Engineer: The target is a gamma carbonic anhydrase family protein from Herbaspirillum.

Target sequence: MTITSKAYSKPRQPGSDEQATVAKNATICGDVQLDPSCRVLARAVLRGEGARVVIGAGTTVQSDTVLHADPGFPLHVERNVTIGHGAILVGCTIREGTQVGMQTVIETGVVVGRNCVITPGAYLKKGRVFPDNSLIVGAPAQVMRTLKPAPAVHHPQTAAAHPPRGLEAALC

Starting minibinder: PDFRRYKRYFKEIFKDMFKQLDYLRKQFDPNDPEDMKIFMKIMKEYVKFMEREIRRFIFRKRRQ

Predicted complex (target, then binder):
């Protein structure tokens, strides 16, 4: 049976493969909207059943993640977010530029502001709202301090994706 | 054998952690004692996370 689901994003750009890069073994079901420039890595599970899941431009959903929208609680990940390996996000909003540390759990109704950093293994309790530029740490998570906004031209992900020659493994 | 799979997993963890730490360290003034206090707390959280992951893989060995 052919599914008329709206799981896929807008009409394709010119070029046959301009849709989001989605690993073959990732699972996408229900109402999921992926920006063409986002990436969904191996074994990630995106479930837009009961509510929509929206993944913005430039966002990477790393391996083994689970992104689940509950009825009444859409899951919205804005542009240029990194959802770390093994993270579990349920019905939450992650604003632009935030880094979600690996193995983080984010419960329903949470709103994480722009340009936050969530350290690995954090647990963000249901309904919490974290301000922009927050360093979010621990289980249960707390705001440790306010971060200085990232420079507009300097991307936090540059070292991971394509480190400059002078900056390659020598600084990592 | 199965150690190679664990090695790859921890390599990815270290890579992500170092990337995040590199970004964070630039947010702190090493000459400000209060900044260093906070940074050290963050480092402790990273160490605790790594301990958990190591225990999970070492003590969650295959049953065979």
């Amino acid at each position: 049976m052919t599914i008329t689901s709206k799981a896929y994003s807008k009409p394709r750009q010119p070029g046959s493969d301009e849709q989001a890069t989605v690993a073959k073994n990732a699972t996408i079901c229900g109402d999921v909207q992926l920006d063409p420039s986002c990436r969904v890595l191996a074994r990630a599970v995106l479930r837009g059943e009961g509510a929509r899941v929206v993944i913005g431009a430039g966002t990477t959903v790393q391996s083994d993640t689970v992104l689940h929208a509950d009825p009444g609680f859409p899951l919205h990940v804005e542009r240029n977010v990194t959802i770390g390996h093994g993270a579990i996000l349920v019905g939450c909003t992650i604003r632009e530029g935030t880094q979600v540390g690996m193995q983080t759990v984010i419960e329903t109704g949470v709103v994480v502001g722009r340009n936050c950093v969530i350290t690995p293994g954090a647990y963000l309790k249901k309904g919490r709202v974290f301000p922009d530029n927050s360093l979010i740490v621990g289980a249960p998570a707390q705001v440790m301090r306010t971060l200085k906004p990232a420079p507009a031209v300097h991307h936090p992900q540059t070292a991971a994706a394509h480190p400059p020659r002078g900056l390659e493994a020598a600084l990592c | 054998p199965d150690f190679r799979r664990y090695k790859r997993y921890f390599k990815e963890i270290f890579k992500d952690m170092f990337k995040q730490l590199d970004y964070l360290r630039k947010q702190f003034d090493p000459n400000d004692p209060e900044d260093m206090k906070i940074f050290m707390k963050i480092m402790k959280e990273y160490v605790k996370f790594m301990e958990r992951e190591i225990r999970r893989f070492i003590f969650r060995k295959r049953r065979q």

Analyst: All the structures and binding effects we discuss are computed predictions, not measurements.

Engineer: What does Gln27Arg do in the binder's first helix?

Analyst: Predicted affinity is essentially unchanged, so the starting sequence remains the working design. Gln27 rests against the target's Leu147 and Lys148 and hydrogen-bonds to the Lys148 backbone. Arginine keeps that bond and reaches further, bonding to the target's Asn133 and Asn115 backbone, but the extra contacts bring no clear gain.

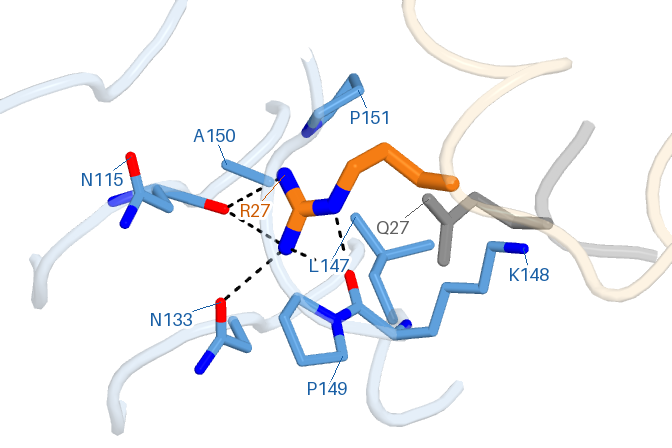
Gln27Arg near the target's Asn115, Asn133 and Leu147 through Pro151, with the old side chain gray, the new one orange and target residues blue. Here and below, any dashes link polar atoms that lie close in one sampled model; a bond that most other predictions lack is treated as absent in the text.

Engineer: What about Tyr9Thr + Lys15Pro + Leu24Asn?

Analyst: Computed binding goes down sharply, and no reliable bound arrangement emerges. Tyr9 had hydrogen-bonded to the target's Gln103, and Leu24 had covered its hydrophobic Val117 and Leu135. Lys15 had no lasting contact, but proline there could break the first helix. Any of these edits may be responsible.

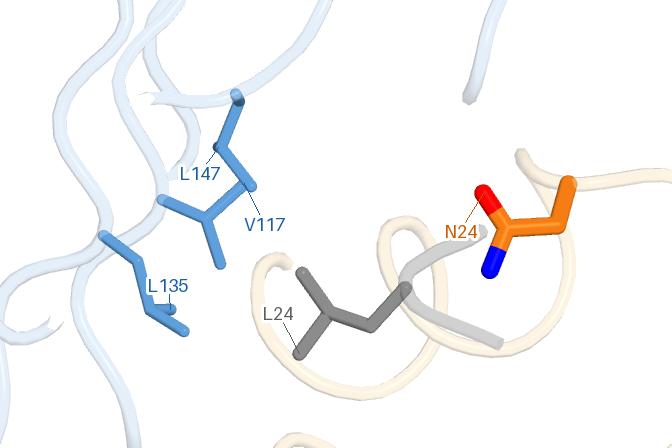
Leu24Asn beside the target's Val117, Leu135 and Leu147.

Engineer: And Gln20His on its own?

Analyst: It is a poorer predicted binder. Gln20 lies against the target's Val117 and hydrogen-bonds to the Ile118 backbone. Histidine does neither and only grazes the target's Gln99, suggesting that this polar ring sits badly here.

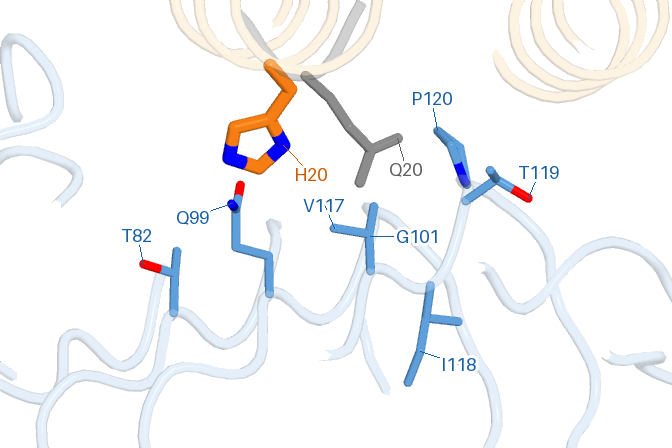
Gln20His with the target's Gln99, Val117 and Ile118.

Engineer: How does Tyr46His + Phe49His + Arg56Asn fare in the second helix?

Analyst: Predicted affinity stays about level, and the edits are not kept. His46 touches the target's Thr119 and Pro120 as tyrosine did. His49 retains phenylalanine's contacts with the target's Met102, Pro120 and Gly121, though not Gln103, which Arg56 only brushed. This patch seems to tolerate smaller rings.

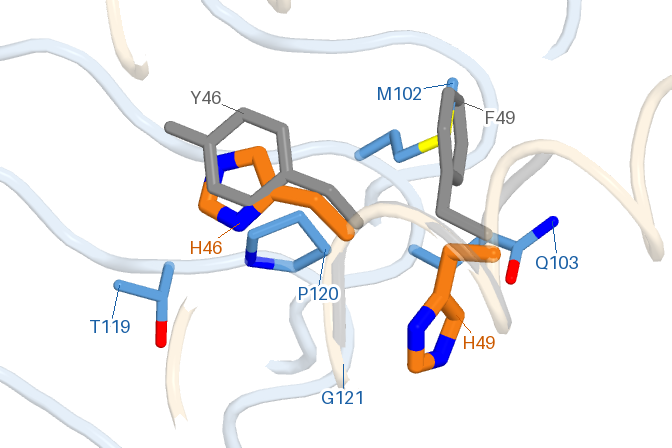
Phe49His and Tyr46His by the target's Met102, Gln103 and Thr119 through Gly121.

Engineer: What happens with Gln20Leu + Tyr46His + Phe49Val?

Analyst: This is predicted to bind better and becomes the working design. Leu20 gives up the backbone hydrogen bond but offers a nonpolar side chain to the target's Val117. His46 stays against the target's Pro120, and Val49 still reaches Met102, Gln103 and Pro120. A better hydrophobic fit is plausible, though no single edit can take the credit.

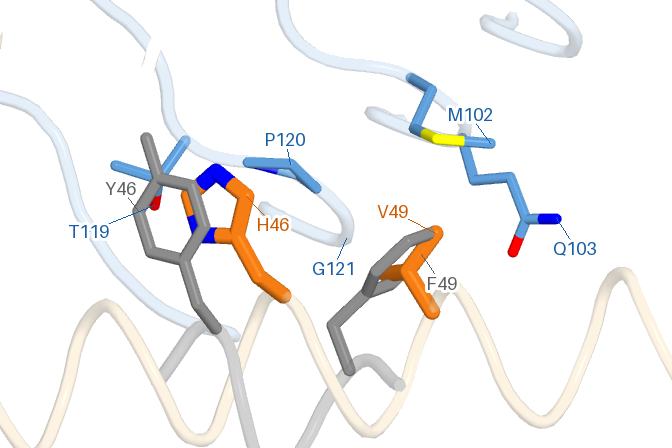
Phe49Val and Tyr46His with the target's Met102, Gln103 and Pro120.

Engineer: From there, what does Leu20Phe + Gln27Arg + Phe28Leu do?

Analyst: Computed binding goes up, and all three edits are carried forward. Where leucine met only the target's Val117, Phe20 also spreads over Gln99, Gly101 and Pro120. Arg27 again bonds to the target's Asn133 and the Asn115 and Lys148 backbones, while Leu28, in the binder's loop, loosens its hold on the target's Arg145. Since Gln27Arg alone was neutral earlier, Phe20's broader coverage is an appealing explanation, but it is not isolated.

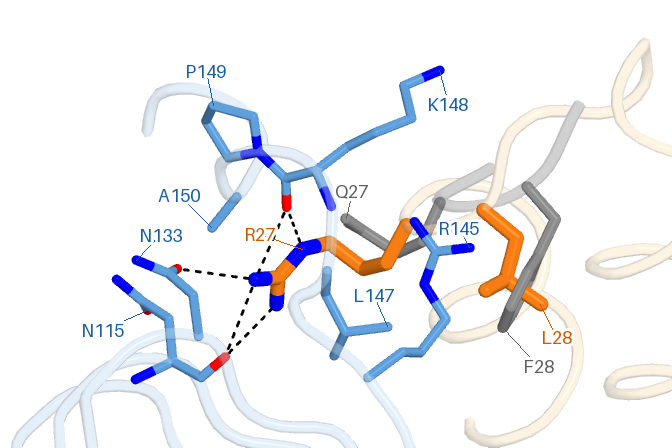
Gln27Arg and Phe28Leu near the target's Asn115, Asn133, Arg145 and Lys148.

Engineer: How about Tyr9Asp + Ile13Arg + Glu45Ile?

Analyst: Predicted affinity hardly moves, so the working design stays. Asp9 forms a salt bridge with the target's Arg43, and Ile45 gains contact with its Pro120. Arg13 pairs with the target's Asp64, but loses isoleucine's contact with Met102 and sits near the like-charged Arg43. The gains and costs may cancel.

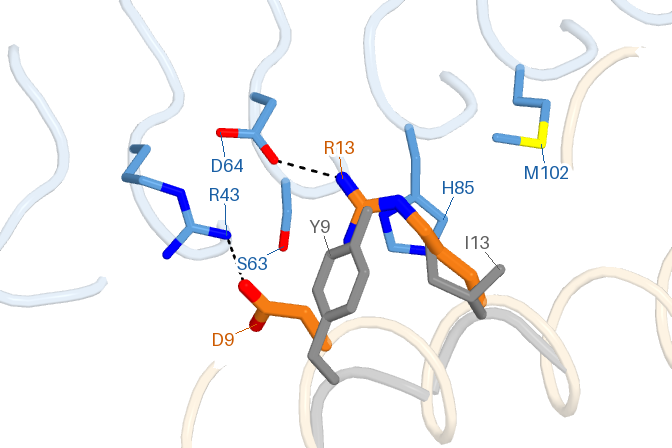
Ile13Arg and Tyr9Asp with the target's Arg43, Asp64, His85 and Met102.

Engineer: What comes of Pro1Asn + Tyr23Gln + Met50Leu?

Analyst: The combination is computed to be unfavorable. Position 1 is away from the target either way. Gln23 keeps tyrosine's contact with the target's Gln99 but not Val117, and Leu50 loses methionine's light touch on the target's Met102. This step cannot tell us which loss matters.

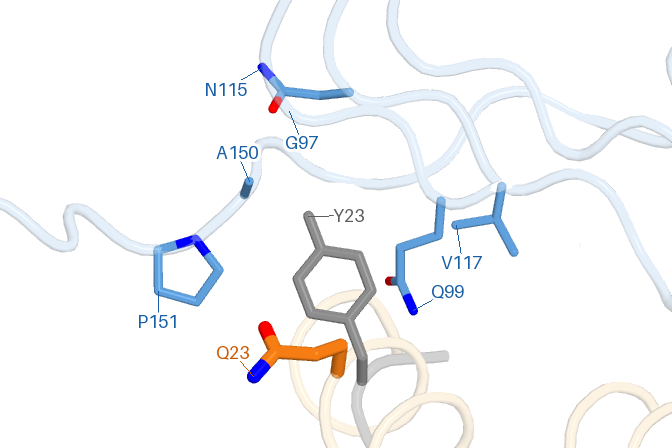
Tyr23Gln near the target's Gln99 and Val117.

Engineer: And Asp35Lys + Ile42Met + Glu53Asp?

Analyst: Predicted affinity is much lower, and the binder shifts on the target. Lys35 replaces a salt bridge to the target's Arg145 with a charge that would repel it. Position 42 trades the target's Leu135 for Val137. The shorter Asp53 bonds to the target's His85 instead of reaching Met102 and Gln103. Charge reversal is a reasonable suspect, but several anchors change together.

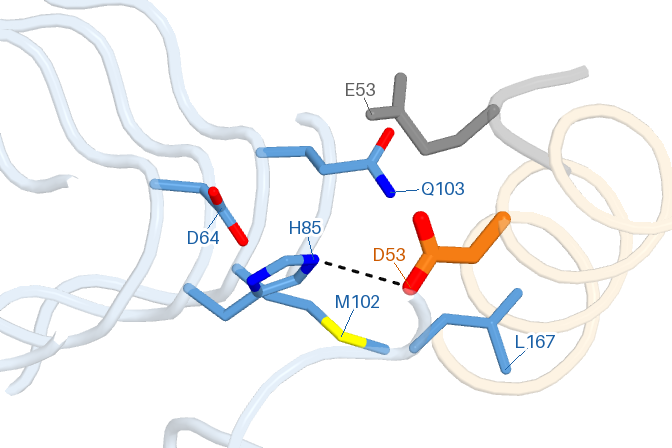
Glu53Asp among the target's Asp64, His85, Met102 and Gln103.

Engineer: Where does Tyr23Leu + Asp35Tyr + Met50Ala land?

Analyst: It is predicted to bind worse. Leu23 leaves the target's Val117 and only skims Gln99, while Ala50 remains marginally in touch with its Met102. Tyr35 cannot form the salt bridge to the target's Arg145. The binder's Asp32 picks up that pairing, apparently without offsetting the combined changes.

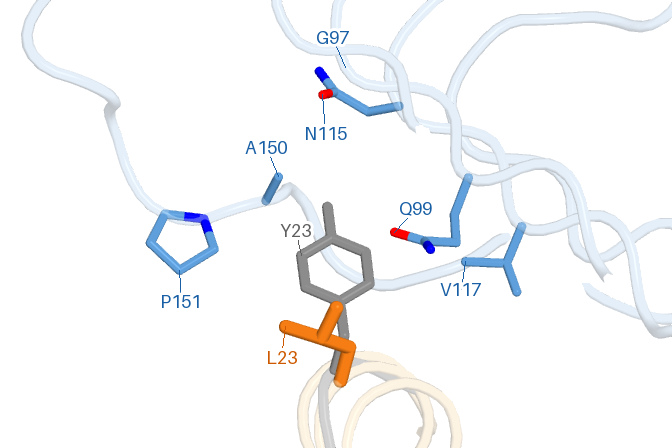
Tyr23Leu beside the target's Gln99 and Val117.

Engineer: What does Tyr23Gln do by itself?

Analyst: Computed binding is about the same, and Tyr23 stays. Glutamine again holds the target's Gln99 and lets go of Val117. The ring therefore looks dispensable, which points to the other edits in the earlier step containing Tyr23Gln.

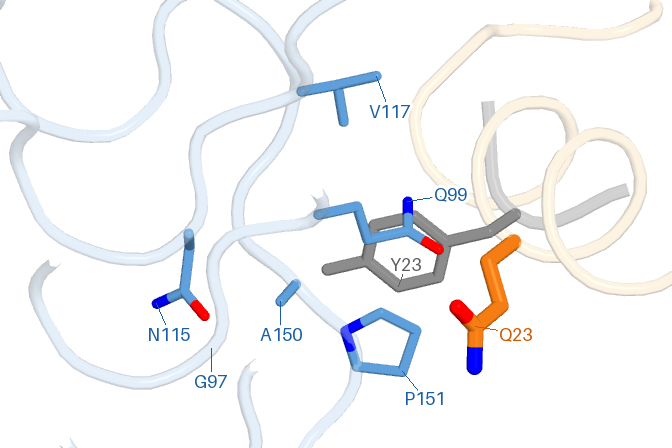
Tyr23Gln with the target's Gln99, Asn115 and Val117.

Engineer: How does Ile13Met + Leu28Phe + Asp29Tyr compare?

Analyst: It is neither a better nor a poorer predicted binder, and is not kept. Met13 meets the target's His85 and Met102 just as isoleucine does. In the loop, Phe28 settles against the target's Leu135, Arg145 and Leu147, and Tyr29 against Lys148. Those contacts were faint or absent before, yet filling them out brings no clear benefit.

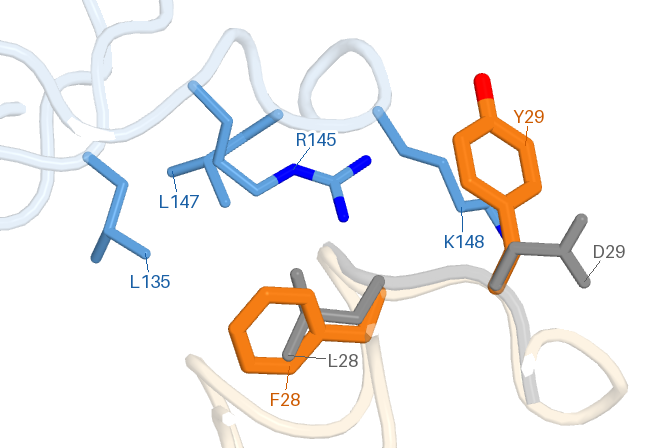
Leu28Phe and Asp29Tyr by the target's Leu135, Arg145, Leu147 and Lys148.

Engineer: And Met50Leu alone?

Analyst: Predicted affinity is lower. Methionine lightly touches the target's Met102, and leucine has no lasting contact. So small a change hardly explains the result, though the branched side chain may also sit differently between the binder's helices. This edit could account for the drop with Pro1Asn + Tyr23Gln + Met50Leu.

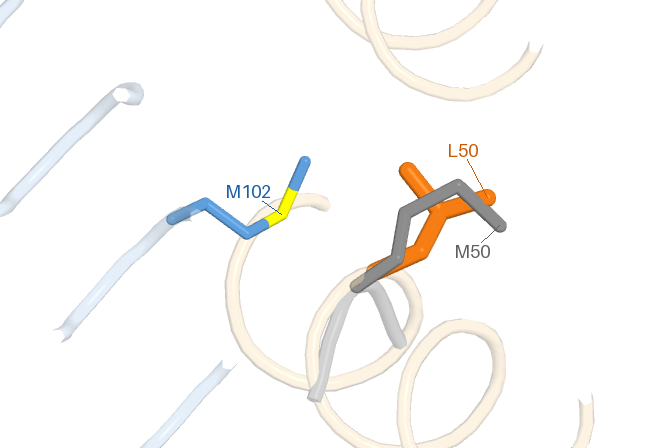
Met50Leu next to the target's Met102.

Engineer: What is the effect of Phe20Tyr + Asp32Gln + Val49Met?

Analyst: Computed binding goes down. Tyr20 gains a hydrogen bond to the target's Ile118 backbone but loses Gly101 and Pro120, so the hydroxyl may displace the ring. Gln32 drops a faint contact with the target's Arg145. Met49 has the same partners as valine, while the binder's Ile13 loses the target's Met102. The blame cannot be assigned to one edit.

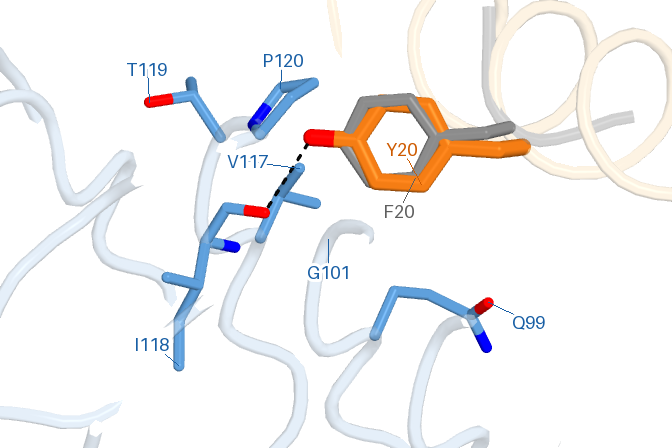
Phe20Tyr with the target's Gln99, Gly101, Val117, Ile118 and Pro120.

Engineer: What about Ile13Arg + Ile42Val + Lys48Arg?

Analyst: Predicted affinity is little changed, and the working design stands. Arg13 gains a salt bridge to the target's Asp64 and a hydrogen bond to His85, but again leaves Met102 and approaches Arg43. The smaller Val42 keeps the target's Thr119 and loses Leu135. Position 48 stays clear of the interface.

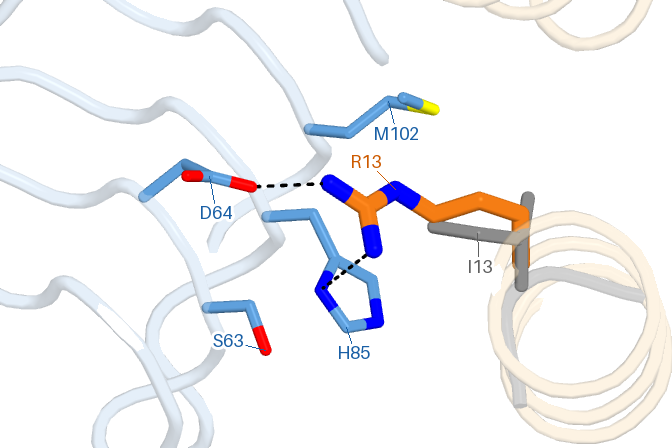
Ile13Arg near the target's Asp64, His85 and Met102.

Engineer: How does Asp16His + Arg27Tyr + Asp35Glu do?

Analyst: It is a far poorer predicted binder, with no dependable placement on the target. Asp16 had hydrogen-bonded to the target's Gln62 and His85, Arg27 to its Asn133 and nearby backbone, and Asp35 had paired with its Arg145. Tyrosine cannot reproduce arginine's spread of hydrogen bonds, and glutamate preserves charge but alters reach. Disturbing these polar anchors together may be too much.

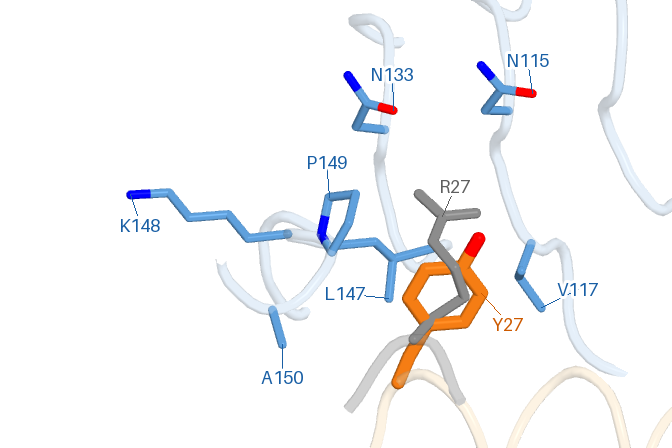
Arg27Tyr beside the target's Asn115, Asn133 and Leu147 through Ala150.

Engineer: And Glu12Asp + Leu28Ile + Val49Leu?

Analyst: These edits are computed to be unfavorable. Positions 12 and 28 touch the target only lightly before and after. Leu49 keeps the target's Met102 and Pro120 but loses Gln103, and the binder's Ile13 slips off Met102, as in the step with Val49Met. Extra bulk at 49 might disturb this arrangement, though neither edit appears alone.

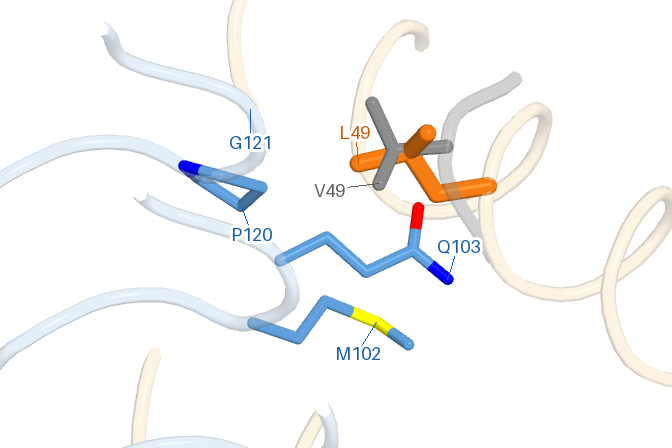
Val49Leu with the target's Met102, Gln103 and Pro120.

Engineer: What does Met17Ser do?

Analyst: Predicted affinity is higher, and Ser17 joins the working design. Met17 has no lasting target contact, serine just brushes the target's Met102, and the binder's His46 loses touch with that residue. The contacts do not explain the gain. Perhaps a smaller side chain lets the helices settle better around the target's Met102.

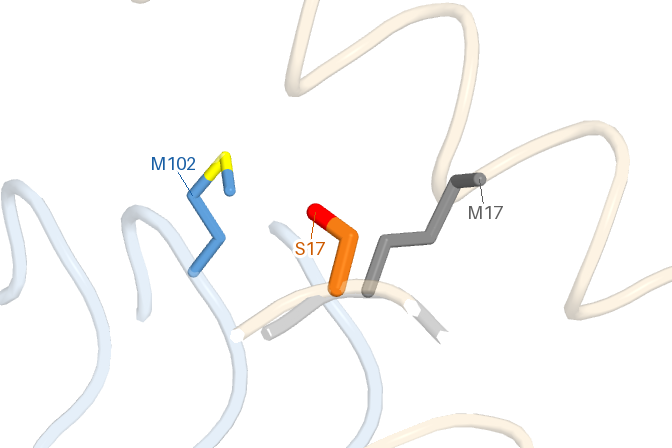
Met17Ser beside the target's Met102.

Engineer: How does Asp2Pro + Tyr9Asp + Ile13Arg fare?

Analyst: It is predicted to bind worse. Position 2 makes no lasting contact with either side chain. Asp9 and Arg13 again form salt bridges with the target's Arg43 and Asp64, respectively, with Arg13 also close to Arg43. Meanwhile the binder's Phe57 loses the target's Arg43, and Glu53 loses its His85. The new pairs may displace existing contacts, though the proline could also contribute.

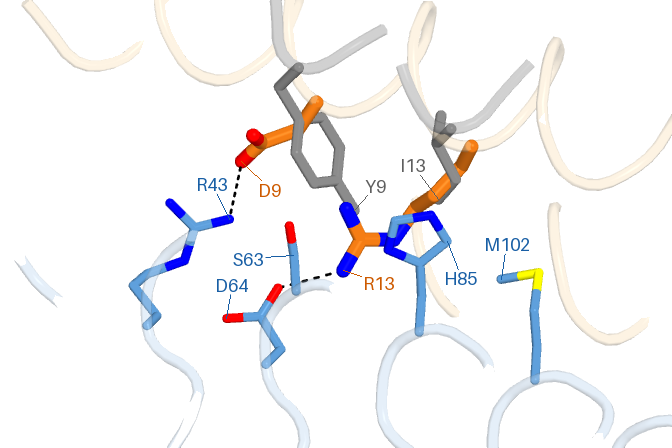
Ile13Arg and Tyr9Asp among the target's Arg43, Asp64, His85 and Met102.

Engineer: Which design comes out best overall?

Analyst: The one carrying Met17Ser + Gln20Phe + Gln27Arg + Phe28Leu + Tyr46His + Phe49Val, which is predicted to bind far better than the start.

Final sequence: PDFRRYKRYFKEIFKDSFKFLDYLRKRLDPNDPEDMKIFMKIMKEHVKVMEREIRRFIFRKRRQ

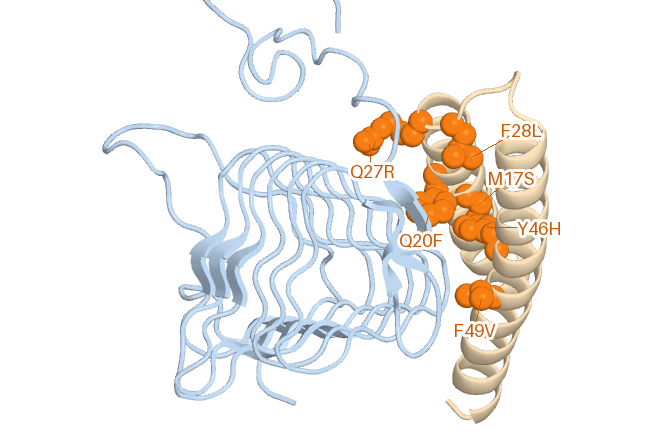
The final complex, with the target pale blue, the binder pale orange and side chains that differ from the start as orange spheres.

Engineer: So what does this target want from a binder?

Analyst: The predictions favor a largely nonpolar center. Phe20 covers the target's Val117, Gly101 and Pro120, Ile42 meets its Thr119 and Leu135, and His46 rests on its Pro120. Around the target's Met102 they favor Ile13, a compact Val49, methionine at 50 and a small serine at 17. Of these, only the preferences at 17 and 50 rest on single edits.

Around that center, they favor keeping the polar anchors: Asp16 for the target's Gln62 and His85, Arg27 for its Asn133 and nearby backbone, Asp35 for its Arg145, and Glu53 for its Gln103. That evidence comes mostly from combined edits. Positions 23 and 28 appear more forgiving.

They argue against histidine at 20 and leucine at 50 and, less directly, against proline in mid-helix, a positive charge at 35 and enlarging Val49. Added salt bridges from positions 9 and 13 to the target's Arg43 and Asp64 bring no predicted gain, so a new contact is not enough reason to keep an edit.